Scientist: A loop tryptophan stands out at this site, amid many acidic residues. The target is a putative flavodoxin from Amygdalobacter, possibly just one domain of it.

Target: MKVSVAYYSETGNTQELADMLTAALQTEGAEVYETAVSDVDSSEFLDSDLLVFATPATGTEEIDQIEMQAFIDDIASQLSGRKVFLCGTFGWGDGEYMQAWQEAMADLGCQFAHEPFTCLESPDDEAEDKLAEIAKELFRSI

Starting antibody Fv: VH: EVQLVESGGGLVQPGKSLKLSCEASGFNFSIYGMHWVRQAPGRGLESVAYITGLTGKAKYADAVKGRFTVSRDNAKNLLFLQMNILKSEDTAMYYCARLESRHDYWGQGTMVTVSS VL: DIQMTQSPSSLPASLGDRVTINCQASQDIRLELNWYQQKPGKAPKLLIYYANNLADGVPSRFSGSGSGRDSSFTISSLESEDIGSYYCQQLDDPPVTFGPGTKLEIK

This is the structural model for those sequences.
């Protein structure tokens, strides 16, 4: 199984979450292309069985509008029927941004391999354990 | 198409209360945060209140804290602003809005006049 | 709350002029700043999002720049339909807050 992981991170929290998920997927035997969204090669990203997008909530309870939304817009025509997993970190808004994001990705024709995952700020040991379980579940669903 | 329609404005005496409503349609109301924004005649835009979609967390401008309460009924697609202890400074057009980074949705506004 | 200021508060200008409006935030808001136009009797309308991106259907004579605490909004060649008030808005930390506005008038 080949997985692409693109993340946007300002404070390092979402990068830490992406790194944990990547390590968990590699433990299950996946080949992972993990990158900051600013460095992404779209052809390599799209050449995977599972596409993972990770970004924190903004102050308006949206995904990052500078890099992550721009990347999704650039590849939108190629997302129909693709298997995706959404994750990220939040602060004040309790992770509610994820529901609107999931609706937007569904409107692009994405198929969700798993319920999205969010955690408050920096991921802790409980988040790491949950991501390990999610990695096993993703590996079985592909 | 997103539509927002405010109602409940009118003339009210200082110290009294008024409740504004906003009916939303054309989108999944329950997952979007909503804003009340006001504008006094000849003045600028002022955020009044914000409420999150599912959990109903609210934030208020300092000028209205303790007097105004924002609430929502997600089953009926309604946003409310309960305005208590009204002052002449609260005289304004009140807009219901959904304000995102890339998109803005505004109602036509409802006028509140606080005068003796 | 993040306080926003704008200058000038009133701007008389001639058709064809280059017009610039400045906005300052009380703290670093990075690129999380929008610009709105409001014509008399109408609800505001988004023109510029995230400091320097045109909203859908907005003419290219409008532009924005800046980051951090200082941003500016420019009309490269003023047209009669551009008369109205202009507001900056921060969206970095809720509640969103607006600048006090700039009235743009034909002199």
């Amino acid at each position: 199984m080949k997985v692409s992981v693109a993340y946007y991170s300002e404070t390092g929290n979402t990068q830490e979450l992406a790194d944990m998920l990547t390590a968990a997927l590699q433990t299950e035997g996946a080949e992972v292309y993990e990158t900051a969204v600013s460095d992404v090669d779209s052809s390599e990203f799209l050449d995977s069985d599972l596409l993972v997008f990770a970004t924190p909530a903004t102050g308006t309870e949206e995904i990052d509008q500078i890099e992550m939304q721009a990347f999704i817009d650039d590849i939108a025509s190629q997302l129909s029927g693709r298997k995706v997993f959404l994750c990220g970190t939040f602060g004040w808004g309790d992770g509610e941004y994820m529901q609107a994001w999931q609706e937007a990705m569904a409107d692009l024709g994405c198929q969700f391999a798993h319920e999205p995952f969010t955690c408050l700020e920096s991921p802790d040991d409980e988040a790491e354990d949950k991501l390990a379980e999610i990695a096993k579940e993703l590996f079985r669903s592909i | 198409e997103v539509q927002l329609v405010e109602s409940g404005g009118g003339l009210v005496q200082p110290g009294k209360s008024l409740k504004l409503s906003c009916e939303a349609s054309g989108f999944n109301f329950s997952i979007y945060g909503m804003h009340w924004v006001r504008q006094a005649p000849g003045r600028g835009l002022e955020s009044v209140a914000y409420i999150t979609g599912l959990t109903g967390k609210a934030k208020y401008a300092d000028a209205v804290k303790g007097r105004f309460t924002v609430s929502r009924d997600n089953a009926k697609n309604l946003l409310f602003l309960q305005m208590n202890i009204l002052k002449s400074e609260d005289t304004a057009m009140y807009y219901c809005a959904r304000l995102e980074s890339r998109h803005d949705y505004w109602g036509q506004g409802t006028m509140v006049t606080v005068s003796s | 709350d993040i306080q926003m200021t704008q200058s000038p508060s009133s701007l008389p200008a001639s058709l064809g002029d280059r017009v610039t409006i400045n906005c300052q935030a009380s703290q670093d808001i990075r690129l999380e700043l929008n610009w709105y136009q409001q014509k008399p009797g109408k609800a505001p309308k988004l023109l510029i999002y995230y400091a320097n991106n045109l909203a859908d259907g907005v003419p290219s004579r409008f532009s924005g720049s800046g980051s951090g605490r200082d941003s500016s909004f420019t009309i490269s060649s003023l047209e009669s339909e551009d008369i109205g008030s202009y507001y900056c808005q921060q969206l970095d930390d809720p509640p969103v807050t607006f600048g006090p506005g700039t009235k743009l008038e034909i002199k």

Colleague: That tryptophan is W92. Numbering is sequential along each chain; residues marked heavy or light are the antibody's, and the rest are the target's. Every structure and outcome here is computed, with no measurement behind it.

Scientist: The first round is heavy T52→L in CDR-H2, where threonine rests against W92. How would binding shift?

Colleague: It is predicted to strengthen, making this the current lead. Leucine reaches G93 and E96 as well as W92. Its larger nonpolar surface probably fills that space better, although heavy R102 loses its hydrogen bonds to Q65 and its contact with Q69.

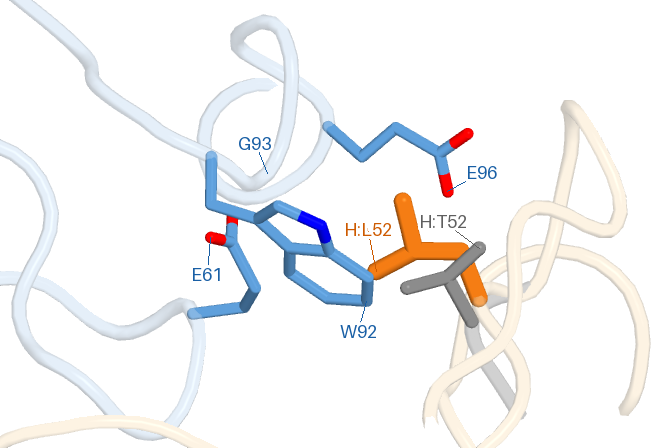
Heavy T52→L beside E61, W92, G93 and E96, with the old side chain gray, the new orange and the target blue. These views use one predicted model apiece and draw its polar contacts as dashes; the discussion ignores those that don't recur across predictions.

Scientist: Tell me whether heavy L52→G with light R30→S affects binding. The leucine touches W92, G93 and E96; the CDR-L1 arginine forms a salt bridge with E10.

Colleague: Predicted binding weakens sharply, and the antibody has no reliable placement. Losing either the leucine's bulk or the charge pair could be responsible.

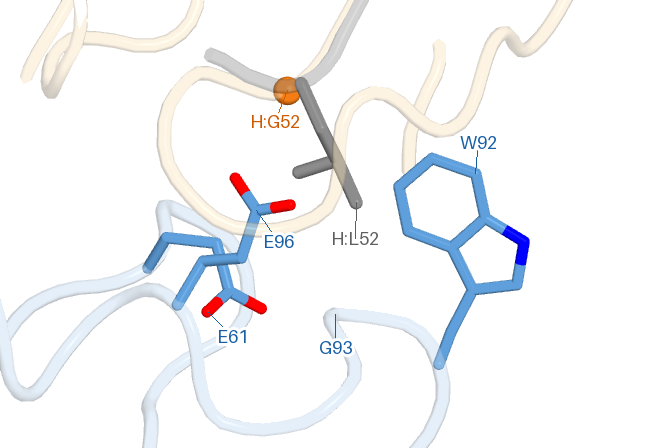
Heavy L52→G near E61, W92, G93 and E96, with the variant laid onto the earlier design's pose.

Scientist: Which direction does binding take with heavy T55→S and light Y50→E? The threonine touches and hydrogen-bonds to E96; the CDR-L2 tyrosine lies against Q65 and I66.

Colleague: Upward, by prediction, so both enter the current lead. Serine keeps the hydrogen bonds, and glutamate still meets Q65 and I66. Heavy L52 gains E61, while heavy S101 loses its side-chain bond to E62. These contacts don't clearly explain the gain.

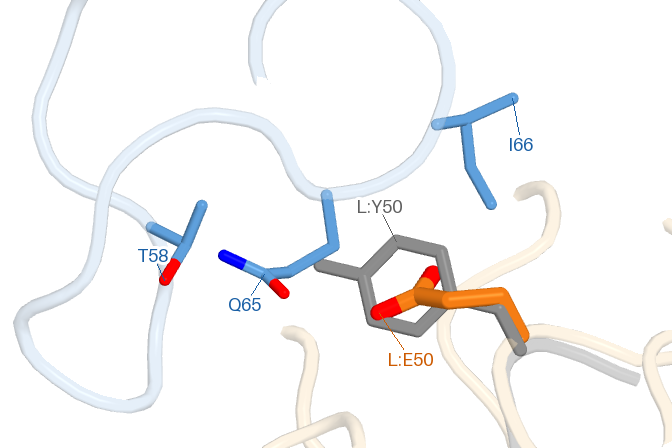
Light Y50→E beside T58, Q65 and I66.

Scientist: Does heavy I31→N with heavy A58→T match, exceed or trail the current lead? The CDR-H1 isoleucine sits against helical Q99, A100 and E103; the alanine grazes W92.

Colleague: It trails in predicted binding. Asparagine hydrogen-bonds to E103, and threonine still only grazes W92. Heavy G53's backbone bond to E96 and heavy R102's salt bridge to D73 disappear, perhaps outweighing the new bond.

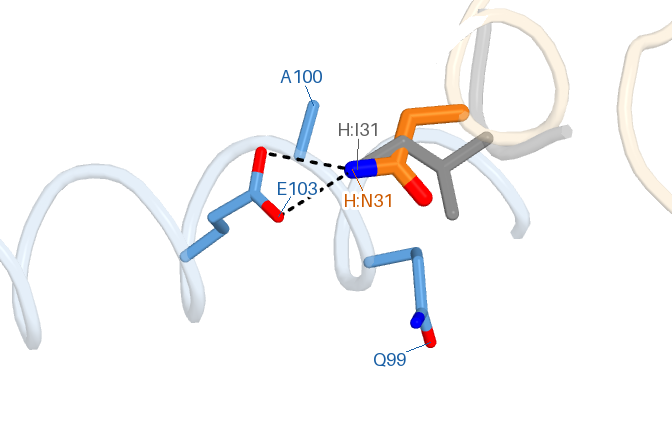
Heavy I31→N beside Q99, A100 and E103.

Scientist: Is heavy A58→Y with heavy E100→P worth it? The alanine skims W92, and the CDR-H3 glutamate presses against the like-charged E62.

Colleague: Probably not; a large fall in binding is predicted. Tyrosine adds no real contact, proline hardly reaches E62, and heavy G53 releases E96. Proline removes the repulsion but may distort the loop.

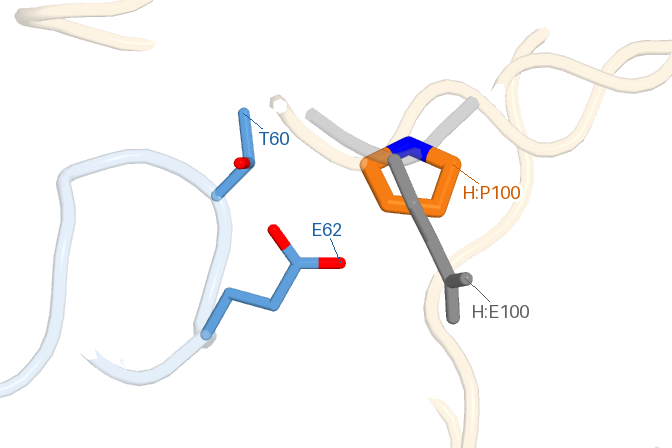
Heavy E100→P near T60 and E62.

Scientist: Would dropping heavy L52→M with heavy E100→L mean missing a better binder? The leucine touches E61, W92, G93 and E96; the glutamate adjoins E62.

Colleague: No, binding is expected to decline. Methionine misses E61, the new leucine keeps contact with E62, and heavy G53's bond to E96 goes. Again, removing the like charge brings no net gain, though its partner change could mask a benefit.

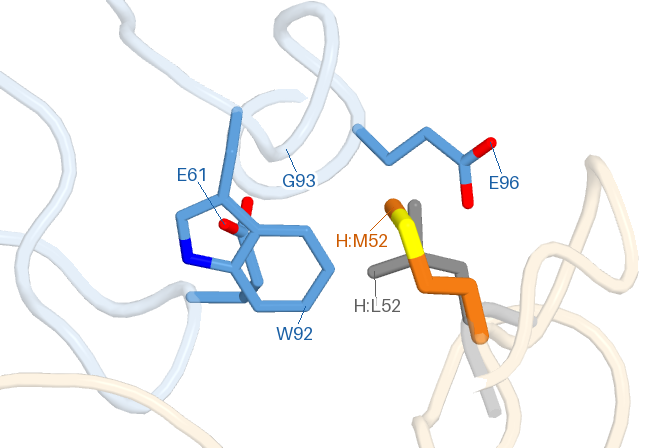
Heavy L52→M beside E61, W92, G93 and E96.

Scientist: How would binding shift with heavy L52→M and heavy K57→I? The leucine has those same contacts. The lysine lies along W92, hydrogen-bonds to its backbone and pairs with D94.

Colleague: It would likely weaken greatly, with no dependable pose. Methionine allowed a pose last round, so I suspect the lysine's loss: isoleucine can supply neither its charge nor its hydrogen bond.

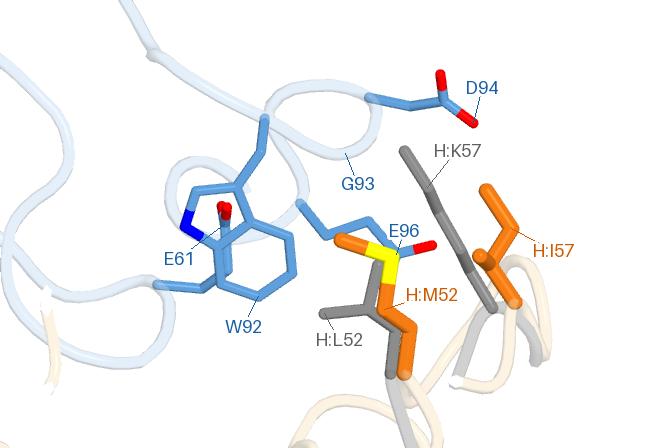
Heavy L52→M and K57→I near E61, W92, G93, D94 and E96.

Scientist: Does heavy R102→P with light R30→G affect binding? The CDR-H3 arginine touches Q65 and pairs with D73; the light-chain one pairs with E10.

Colleague: It seems to: predicted binding collapses, and the placement becomes uncertain. Stripping positive charges from opposite an acidic surface is a plausible cause, as is altered loop shape.

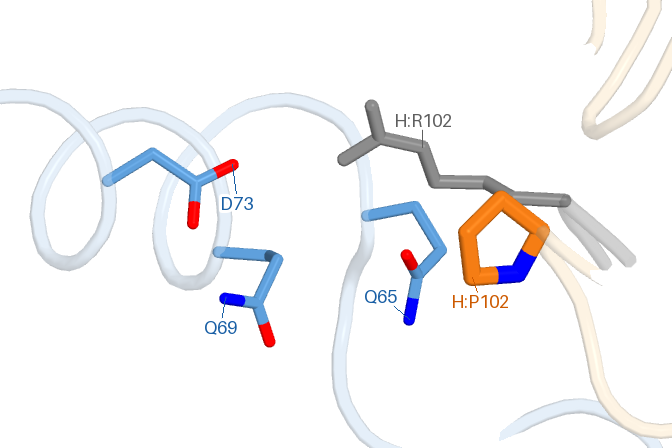
Heavy R102→P near Q65, Q69 and D73.

Scientist: Give me the direction for heavy Y32→P with heavy L54→D. The tyrosine touches A100. The leucine meets E96 and Q99, and its backbone bonds to E96.

Colleague: Downward, in the predictions. Proline makes no lasting contact, while aspartate keeps the backbone bond but puts negative charge beside E96. Heavy N28 loses its bond to E103, and heavy G53 its bond to E96. Repulsion and lost packing probably contribute.

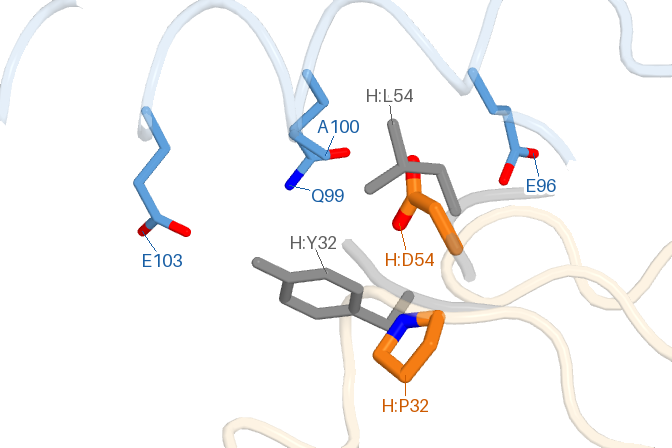
Heavy L54→D and Y32→P near E96, Q99, A100 and E103.

Scientist: How does heavy D104→S with light E32→H compare with the current lead? Neither old residue touches the target consistently.

Colleague: It exceeds it in predicted binding, and both changes carry forward. Histidine hydrogen-bonds to E10, serine stays out of contact, and heavy R102 regains Q69. Either the new bond or shedding negative charge near an acidic target could account for it.

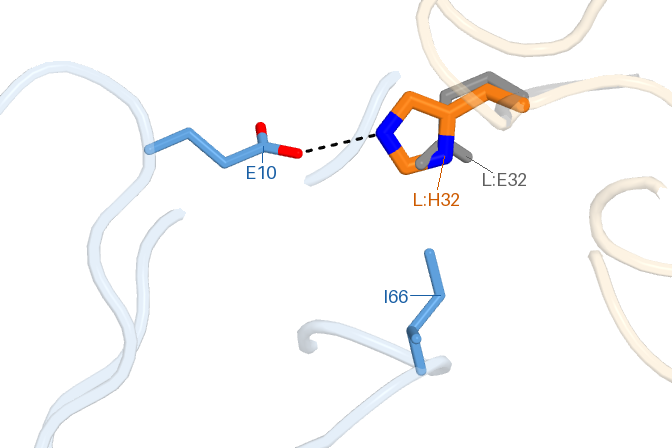
Light E32→H near E10 and I66.

Scientist: What about heavy G53→K with light D93→Q, worth it? The glycine's backbone bonds to E96; the CDR-L3 aspartate has no stable contact.

Colleague: Probably not; binding is predicted to fall. Lysine keeps that bond, adds one to E96's backbone and touches Q99. Glutamine brushes G59, and light D92 ends up near the like-charged E10. That repulsion may matter, but the contacts leave the loss largely unexplained.

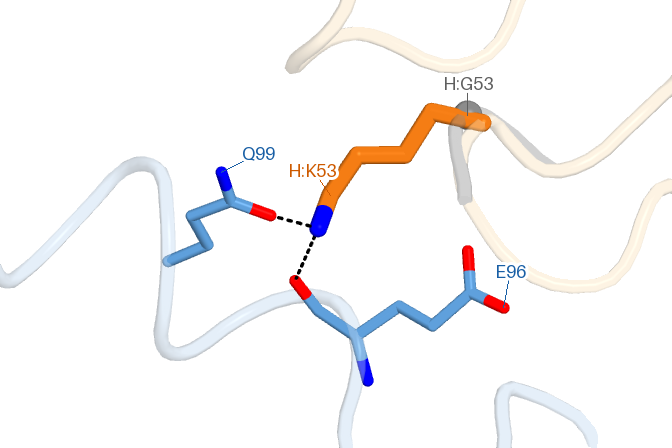
Heavy G53→K beside E96 and Q99.

Scientist: I'm tempted to drop heavy Y50→D with heavy R102→L. The CDR-H2 tyrosine lies against W92; the arginine hydrogen-bonds to Q65, touches Q69 and pairs with D73. Would I miss a better binder?

Colleague: No, predicted binding drops steeply. Aspartate leaves W92, and leucine keeps only nonbonded contact with Q65. Light L31 also loses I66, and light E50 loses Q65. Giving up both aromatic packing and a salt bridge probably loosens the interface.

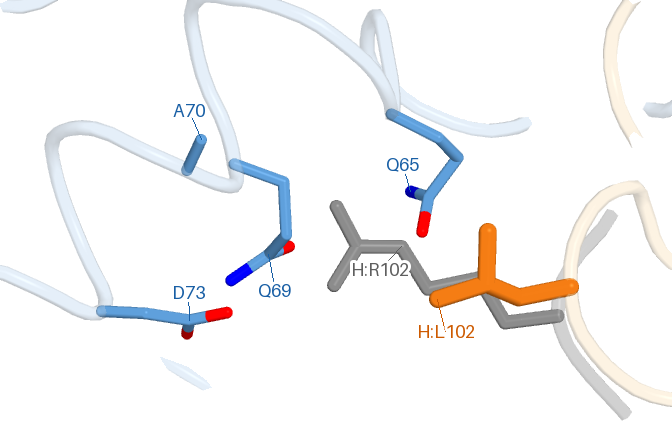
Heavy R102→L near Q65, Q69, A70 and D73.

Scientist: How would binding respond to heavy I31→V with light L91→N? The isoleucine touches Q99, A100 and E103; the CDR-L3 leucine touches T60.

Colleague: It would likely weaken. The shorter valine misses E103. Asparagine still meets T60, but light L31 and E50 lose I66 and Q65, respectively. Reduced nonpolar surface at either position may be the cause.

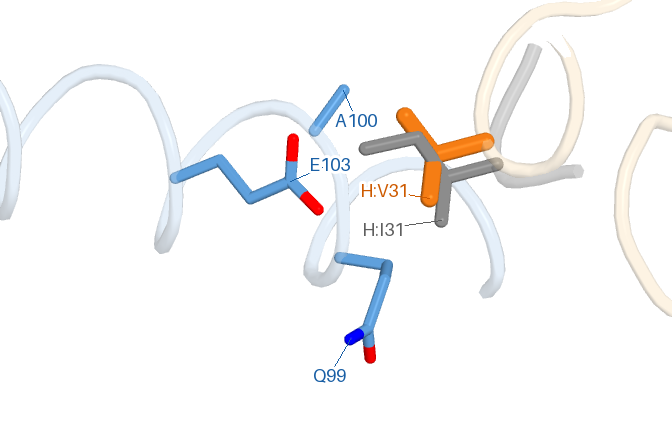
Heavy I31→V beside Q99, A100 and E103.

Scientist: Tell me whether heavy L99→F with light L91→M matters. The CDR-H3 leucine skims T60, while the light-chain leucine rests against it.

Colleague: It seems to: modelled binding weakens greatly. Contacts with T60 look much the same, yet heavy G53 loses E96, and those same light-chain contacts with I66 and Q65 go. The new shapes may shift how the two chains sit.

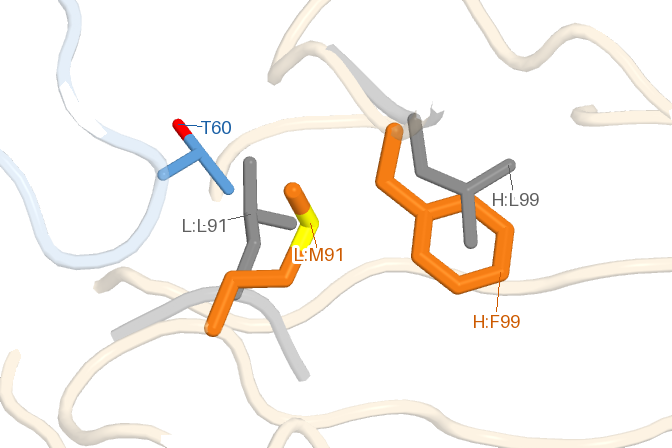
Light L91→M and heavy L99→F near T60.

Scientist: Which way does binding go with heavy Y50→S alone? That tyrosine's ring sits against W92.

Colleague: Far downward, by prediction. Serine scarcely reaches W92, light P94 loses G59, and light E50 loses Q65. Here the loss belongs to one change. As with aspartate earlier, a small polar side chain apparently cannot replace the broad ring.

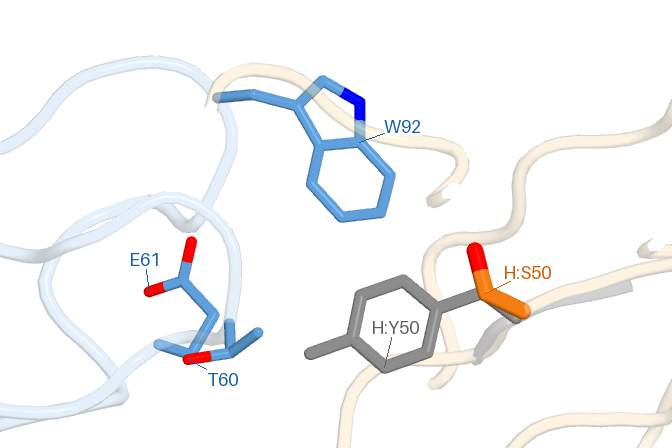
Heavy Y50→S near T60, E61 and W92.

Scientist: Does heavy S101→R with light D92→R match, exceed or trail the current lead? The serine touches Q65 and bonds to E62 through its backbone; the aspartate brushes G59.

Colleague: It falls short in predicted binding. Heavy R101 keeps those contacts and reaches T58, while light R92 forms a backbone bond with G59. However, heavy R102 loses its Q65 hydrogen bonds and Q69 contact, and light E50 nears the like-charged D64. The added bulk may displace useful neighbors.

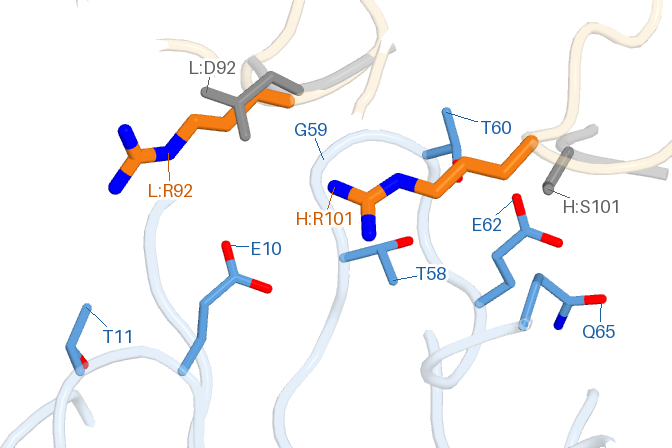
Heavy S101→R and light D92→R near E10, T11, T58, G59, T60, E62 and Q65.

Scientist: Which design comes out best?

Colleague: The one carrying heavy T52→L, T55→S and D104→S with light E32→H and Y50→E. Its predicted binding is far better than the start's, and its modelled interface is confident.

Final design: VH: EVQLVESGGGLVQPGKSLKLSCEASGFNFSIYGMHWVRQAPGRGLESVAYILGLSGKAKYADAVKGRFTVSRDNAKNLLFLQMNILKSEDTAMYYCARLESRHSYWGQGTMVTVSS VL: DIQMTQSPSSLPASLGDRVTINCQASQDIRLHLNWYQQKPGKAPKLLIYEANNLADGVPSRFSGSGSGRDSSFTISSLESEDIGSYYCQQLDDPPVTFGPGTKLEIK

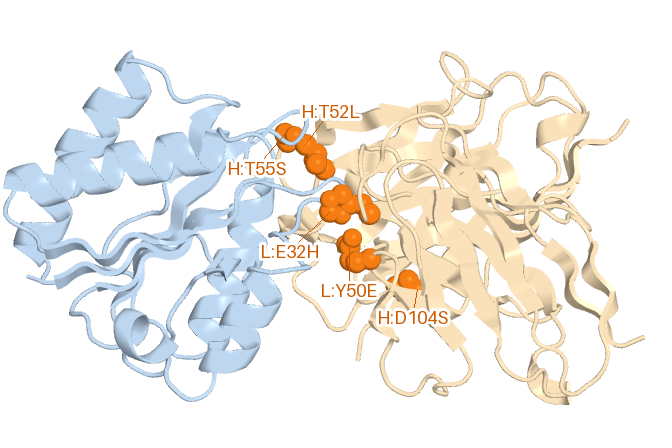
The whole final complex, with the target pale blue, the antibody pale orange and side chains that differ from the start as orange spheres.

Scientist: So what does this target want?

Colleague: The predictions favor surrounding W92 with an aromatic ring at heavy 50 and leucine at heavy 52, the two preferences supported by single changes. The rest is inferred from paired changes and contacts. E96 suits the backbone hydrogen bonds of heavy 53 to 55, with a small hydroxyl at 55. Isoleucine at heavy 31 fits the helix around A100, and leucine at light 91 fits T60.

They also favor placing positive charge precisely: lysine at heavy 57 for D94, arginine at heavy 102 for D73, and arginine at light 30 for E10, with histidine at light 32 hydrogen-bonding alongside. They disfavor variants that remove those salt bridges, shrink the side chains around W92, put an acid beside E96 or introduce proline into the contacting heavy loops. Even on this acidic surface, extra lysines and arginines bring no automatic gain in predicted binding.